Side-chain swaps in a nanobody against a bacterial antitoxin domain

The target is an antitoxin Xre/MbcA/ParS-like toxin-binding domain-containing protein from Gammaproteobacteria.

Target sequence: MQTNTLTEDPNRFQEHHSGASVDDDRRCFDIAVRMLDFWGFNDQEKAKVLGDISVSTFRRYKRGEMKRRLTADCRTRISLILGIYKALRIIFVQDMHHAKWVNNPNKRLNELSPKAVMVMGSMINLYDIRRYLDAVRN

Starting nanobody, numbered sequentially along the chain: EVKLVESGGGLVQPGGSLRLSCAASGSISEFLAAGWYRQTPGKQRDLVADIFGETRISYGDSVKGRFTISRDNTKNTVYLQMNSLKPEDTAVYYCYGYDYSGTWYWGQGTQVTVSS

Folding the sequences together gives this model.
Amino acid sequence: MQTNTLTEDPNRFQEHHSGASVDDDRRCFDIAVRMLDFWGFNDQEKAKVLGDISVSTFRRYKRGEMKRRLTADCRTRISLILGIYKALRIIFVQDMHHAKWVNNPNKRLNELSPKAVMVMGSMINLYDIRRYLDAVRN
Amino acid sequence: EVKLVESGGGLVQPGGSLRLSCAASGSISEFLAAGWYRQTPGKQRDLVADIFGETRISYGDSVKGRFTISRDNTKNTVYLQMNSLKPEDTAVYYCYGYDYSGTWYWGQGTQVTVSS
Repeated sequence: MQTNTLTEDPNRFQEHHSGASVDDDRRCFDIAVRMLDFWGFNDQEKAKVLGDISVSTFRRYKRGEMKRRLTADCRTRISLILGIYKALRIIFVQDMHHAKWVNNPNKRLNELSPKAVMVMGSMINLYDIRRYLDAVRN
Repeated sequence: EVKLVESGGGLVQPGGSLRLSCAASGSISEFLAAGWYRQTPGKQRDLVADIFGETRISYGDSVKGRFTISRDNTKNTVYLQMNSLKPEDTAVYYCYGYDYSGTWYWGQGTQVTVSS
């Protein structure tokens, strides 16, 4: 019989993408925050991209004050952000061109910048940017 | 499949220096981030220093100005030069790598003990 608890079993190893523990999630969150910092996102924009969490919650997590696992939604968004960074590194040798691309209006995005799309806050927005970059690489 | 092996730890007096090395079995250019965490018993691992995206270096607040991270891509090695060591720096130091698939790689750890 399937258990009815929604809480994580403390004895069960997490086999999912971004990490198996609160400590793993904290480190992955830190990586994502540092990518978004490099691209020029402020705290409000970062909180929006990561699942529209409150700015106060975002800042607690940034300080390492994370008592529970990140939601599956947030972990998936972190994975998409990593994929975007990977794609940008393949396309642009110099990291400074990543931030320029993320912040500049883009014809294929109806004259929105990739940043403007990402801060709309839906997971589909991150998928759209990821898929666009994947198509350009091929 | 990548293995990380730390060396250079040991016992040192306060004010002394140590240089840690982390040798990777594969190319460290495959890592999004590589560097060092440290851990004291009963605590979570804390970032000491890392290199993010080839050129972006970060240090933990307690080690800024005393520790220097560097890398040698031809030797697939990351170094941590630790100067002006304090008893508070006593910990197991873990080399790490984080790749673009979201996988963390950890060395087995090297003990650094700062004691008079």

Every structure and every verdict on binding here comes from computation, with no experimental measurement behind it.

We begin with E54->R + T103->R, in the nanobody's CDR2 and CDR3 loops. Neither original residue makes lasting contact with the target. Predicted binding is improved, and this variant becomes the current lead. R54 forms a salt bridge with target D95 and a hydrogen bond to the backbone of V93, despite lying against the positive R89. R103 finds no partner, so R54 is the likelier contributor, although the swaps are not tested separately.

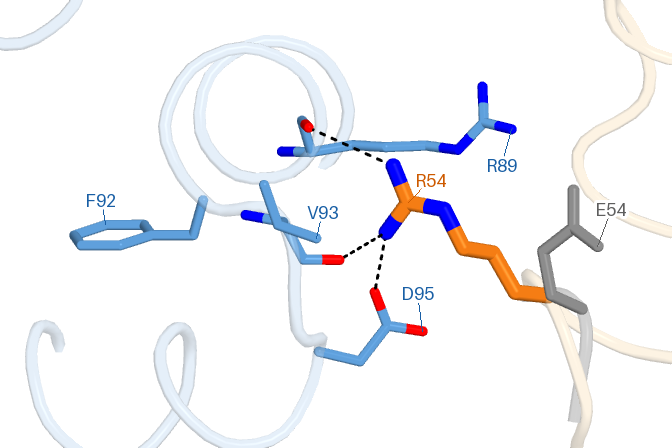
E54->R, with the old side chain gray, the new one orange, and target R89, F92, V93 and D95 blue. Only one of the repeated predictions is pictured each time, with dashes for its possible hydrogen bonds; the text counts only contacts that most of the models share.

Next comes Y100->W + S101->L, in CDR3. Y100 rests against target Y85, K86 and R89 and hydrogen-bonds to R89, while S101 grazes L82. Computed binding goes down sharply. In a shifted pose, tryptophan keeps those neighbors and adds target L82 but lacks the hydrogen bond, and L101 has no stable contact. The larger ring may fit less well, or the leucine may be left exposed.

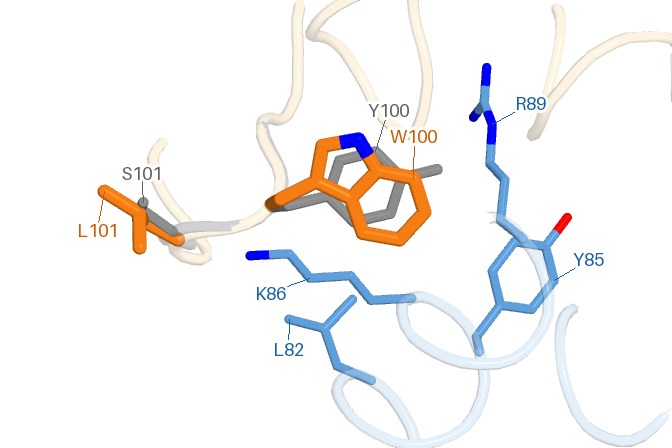
Y100->W + S101->L beside target L82, Y85, K86 and R89, with the old binder laid onto the new pose.

In the same loop, consider G102->P + R103->Y. The glycine just brushes target L82, and the arginine has no regular partner. This variant is predicted to bind worse. P102 only skims target C28, Y103 stays unengaged, and as the binder shifts, its Y100 stops leaning on target R89, though its L32 and R54 gain contacts. Proline may restrict a loop that needs glycine's flexibility.

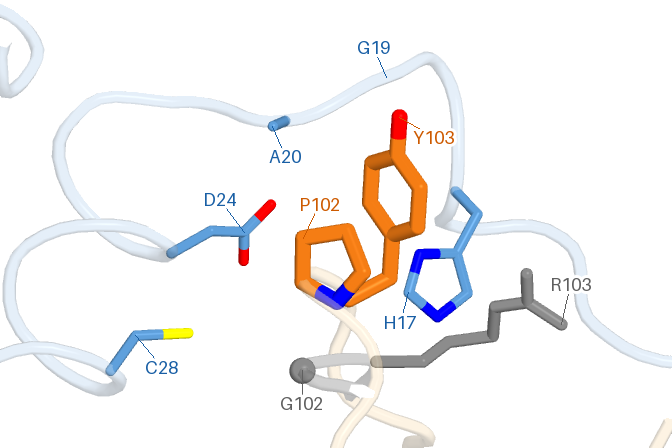
G102->P + R103->Y, overlaid in the new pose, with target H17, G19, A20, D24 and C28.

Now take F52->I + S58->K, in CDR2. F52 sits against target I31, R34 and M35, and S58 hardly reaches R34. The pair is predicted to strengthen binding and is carried forward. I52 retains target I31 and R34, while K58 lies along R34 and makes a salt bridge with D30. The pose adjusts, bringing binder W104 against target D24. The new charge pair plausibly outweighs repulsion from R34, and the smaller isoleucine may help the surfaces settle together.

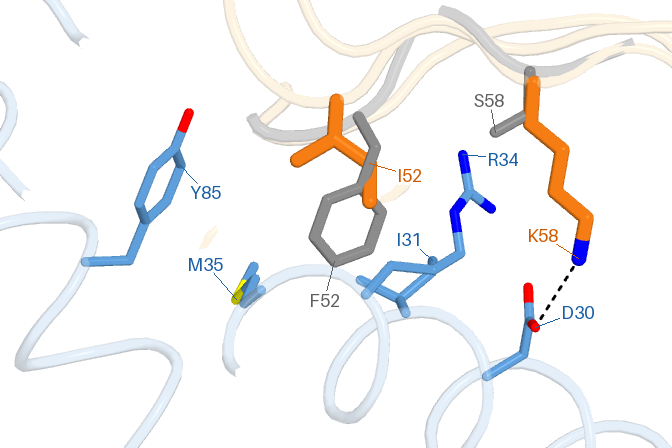
F52->I + S58->K, overlaid in the new pose, with target D30, I31, R34, M35 and Y85.

On that lead we try D50->G + R103->Y. D50, in CDR2, has a salt bridge with target R34, and R103 now lightly touches H16. Predicted binding is greatly reduced. G50 holds on to nothing, and the nanobody adopts a different pose, with Y103 against target P105, N106, K107 and E111. Losing the salt bridge may remove an anchor for the original site.

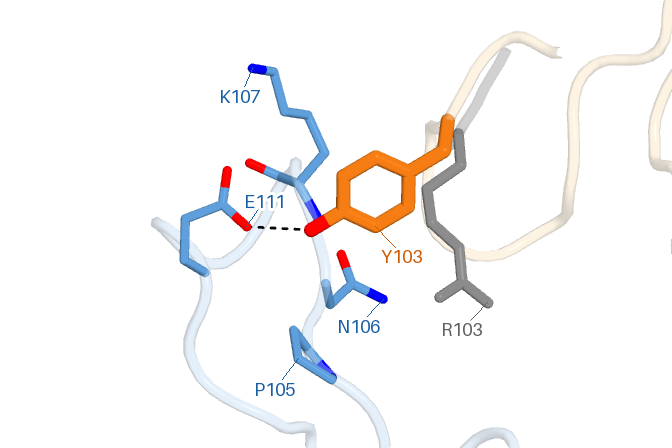
R103->Y, overlaid in the new pose, with target P105, N106, K107 and E111.

What about A33->K + R54->P? A33, in CDR1, grazes target I31, while R54 hydrogen-bonds to the target's V93 backbone near R89. The combination is predicted to be very damaging. No reliable pose emerges, so there are no new contacts to read. A long, charged lysine may be hard to accommodate beside target I31, and proline cannot supply arginine's hydrogen bond.

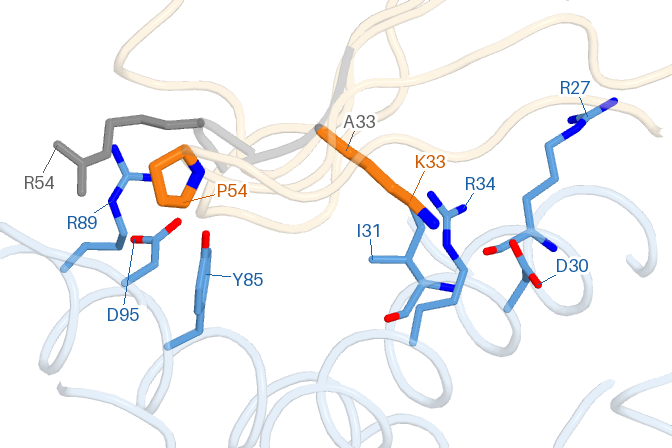
A33->K + R54->P, placed on the earlier pose, with target R27, D30, I31, R34, Y85, R89 and D95.

The next variant is K58->P + Y100->Q. K58 pairs with target D30 and lies along R34, while Y100 contacts Y85 and K86 and hydrogen-bonds to R89. Computed binding drops steeply. The pose moves, and the new residues offer only backbone hydrogen bonds, P58 to target R34 and Q100 to K86. These seem a poor exchange for a salt bridge and an aromatic surface.

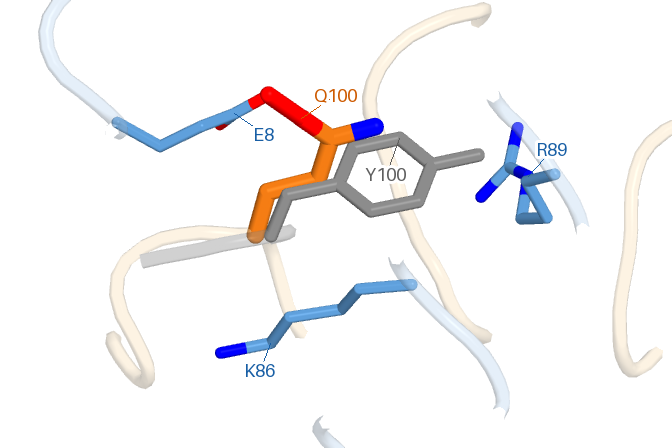
Y100->Q, overlaid in the new pose, with target E8, K86 and R89.

With D50->E + G102->D, we change the aspartate that pairs with target R34 and the glycine that skims L82. The variant is predicted to bind far worse, and it cannot be placed with confidence. Glutamate preserves the charge, but its extra length may spoil the geometry. Equally, the new aspartate may be unwelcome near the target's hydrophobic L82.

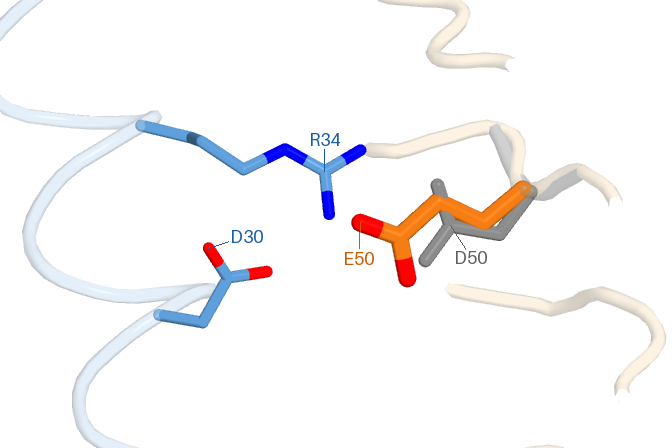
D50->E, placed on the earlier pose, with target D30 and R34.

Within CDR2, we turn to G53->R + K58->Y. The backbone of G53 hydrogen-bonds to target Y85, and K58 bridges to D30. These swaps are predicted to weaken binding severely, leaving no trustworthy pose. Arginine may not fit where glycine approaches the target so closely, and tyrosine cannot replace lysine's charge.

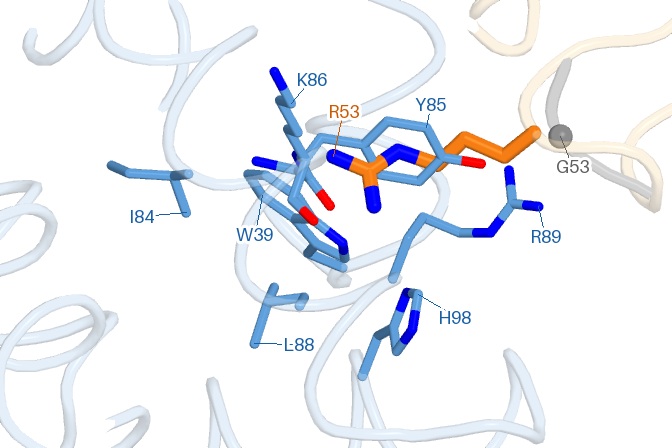
G53->R, placed on the earlier pose, with target W39, I84, Y85, K86, L88, R89 and H98.

Now consider L32->A + R56->I. L32, in CDR1, nestles against target M35, L82 and Y85, and R56, in CDR2, rests on F38. Computed binding goes up, making this the current lead. A32 keeps only glancing contacts, while I56 meets both F38 and Y85 of the target. As the pose shifts, binder E30 gains a salt bridge with target K86, binder A33 settles on target I31, and binder I52 reaches target Y85. Isoleucine probably suits the aromatic patch, and trimming the leucine may let its neighbors move closer.

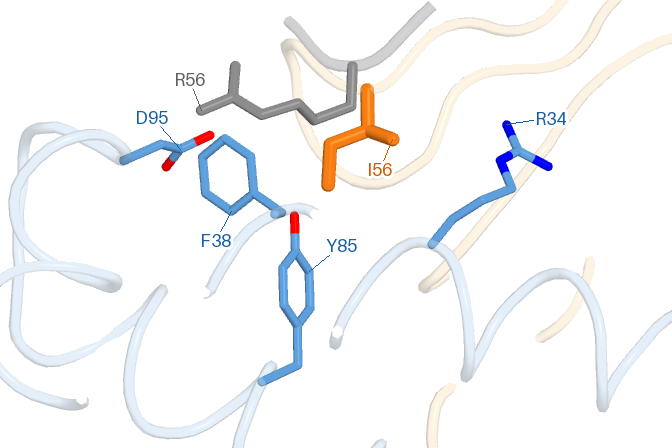
R56->I beside target R34, F38, Y85 and D95.

From here we test D50->E + Y100->R. D50 still pairs with target R34, and Y100 lies against Y85 and K86. Predicted binding is much reduced, with no dependable pose to inspect. Arginine would bring positive charge toward target K86 and R89, and glutamate may again be too long, but we cannot separate the two effects.

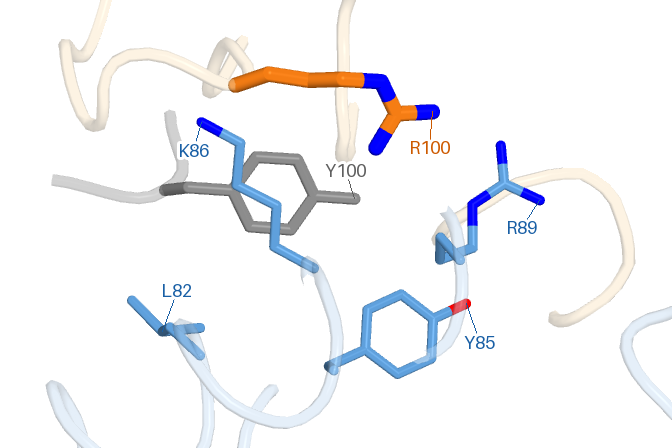
Y100->R, placed on the earlier pose, with target L82, Y85, K86 and R89.

Next is I52->K + Y98->D. I52 contacts target I31, R34, M35 and Y85, while Y98, in CDR3, covers C28, I31 and L82. This pair is predicted to be highly damaging. The pose is too uncertain to interpret, but both swaps put charge against a largely hydrophobic surface, where shedding water would probably be costly.

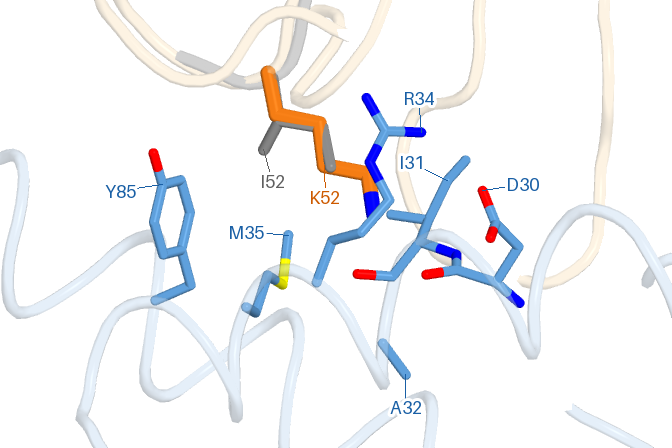
I52->K, placed on the earlier pose, with target D30, I31, A32, R34, M35 and Y85.

In G53->S + Y100->D, the original glycine lightly touches target Y85 and R89, and the tyrosine leans on Y85 and K86. The variant is predicted to bind worse. Yet S53 hydrogen-bonds to target D95, and D100 forms salt bridges with K86 and R130. In the shifted pose, however, binder R54 loses its links to target V93 and D95. That loss, together with the missing ring, may outweigh the new polar contacts.

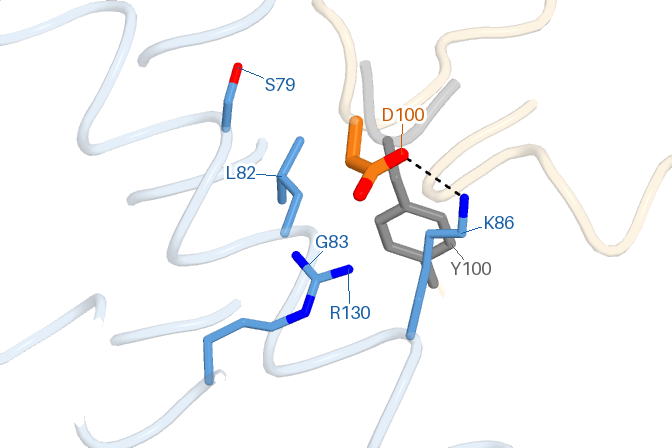
Y100->D, overlaid in the new pose, with target S79, L82, G83, K86 and R130.

Then we have T55->N + W104->F. T55, in CDR2, brushes target F38 and D95, and W104, in CDR3, lies across D24, R27, C28 and I31. Predicted binding is essentially unchanged, so the current lead stays. Both replacements keep the same neighbors, although the pose shifts, some packing elsewhere is lost, and binder E30 trades target K86 for R89. A smaller aromatic ring appears sufficient at position 104.

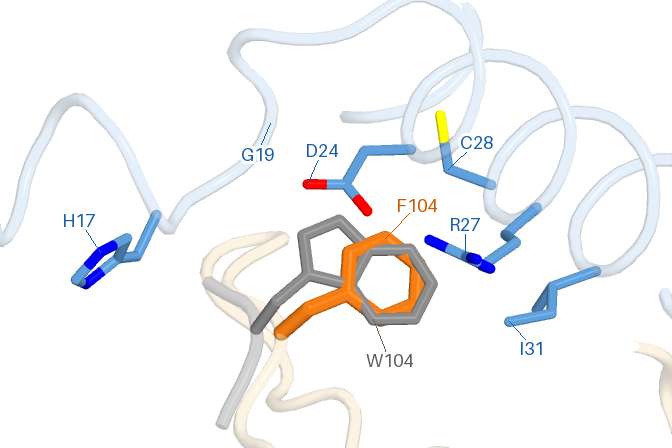
W104->F beside target H17, G19, D24, R27, C28 and I31.

Take E30->L + D50->Y, where the original residues form salt bridges with target K86 and R34, respectively. Computed binding falls a long way. L30 makes no lasting contact, while Y50 lies against target D30 and R34 and hydrogen-bonds to D30. The binder moves, separating its Y37 from target R27 and breaking the bonds from its R54 to target V93 and D95. The tyrosine's contacts apparently cannot make up for the lost charge pairs.

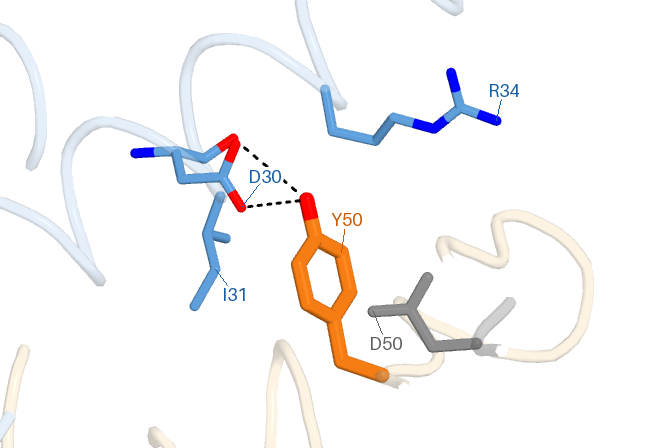
D50->Y beside target D30, I31 and R34.

Another variant combines I56->D + Y100->R. I56 sits against target F38 and Y85, and Y100 against Y85 and K86. It is predicted to bind much worse, and no convincing pose is found. Aspartate is probably a poor partner for the aromatic patch, and arginine may again be repelled by the target's basic residues.

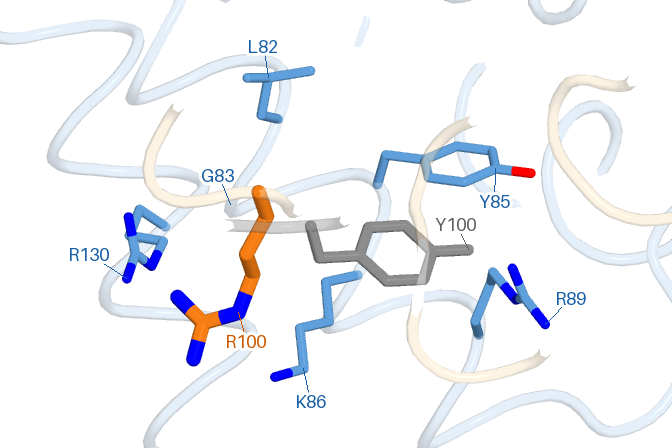
Y100->R beside target L82, G83, Y85, K86, R89 and R130.

The best design overall therefore carries L32->A + F52->I + E54->R + R56->I + S58->K + T103->R. It is predicted to bind far better than the starting nanobody, and its interface is modelled with confidence.

Final sequence: EVKLVESGGGLVQPGGSLRLSCAASGSISEFAAAGWYRQTPGKQRDLVADIIGRTIIKYGDSVKGRFTISRDNTKNTVYLQMNSLKPEDTAVYYCYGYDYSGRWYWGQGTQVTVSS

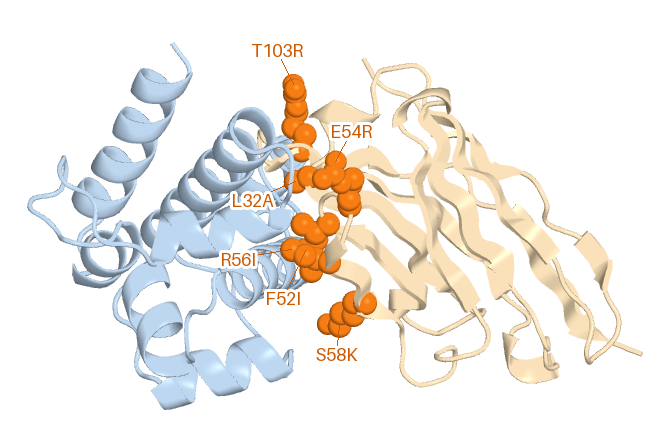
The final complex, with the target pale blue, the binder pale orange, and side chains that differ from the start shown as orange spheres.

So what does this target want? The predictions favor a hydrophobic center, with binder I52 and I56 covering target I31, M35, F38 and Y85, and small residues at binder positions 32 and 33. They also favor aromatic rings in CDR3: Y98 against target C28, I31 and L82, Y100 against Y85 and K86, and tryptophan or phenylalanine at 104 along the helix from D24 to I31. The binder's framework adds Y37 and W106 against target R27.

Around that center, the predictions favor matched charges: binder E30 with target K86, binder D50 with target R34, binder R54 with target D95, and binder K58 with target D30. They disfavor variants that replace binder D50 or Y100, put charge at 33, 52 or 98, place an acid at 56, introduce loop prolines, or give up the glycines at 53 and 102. Because the swaps all come in pairs, each of these single-position preferences remains an inference.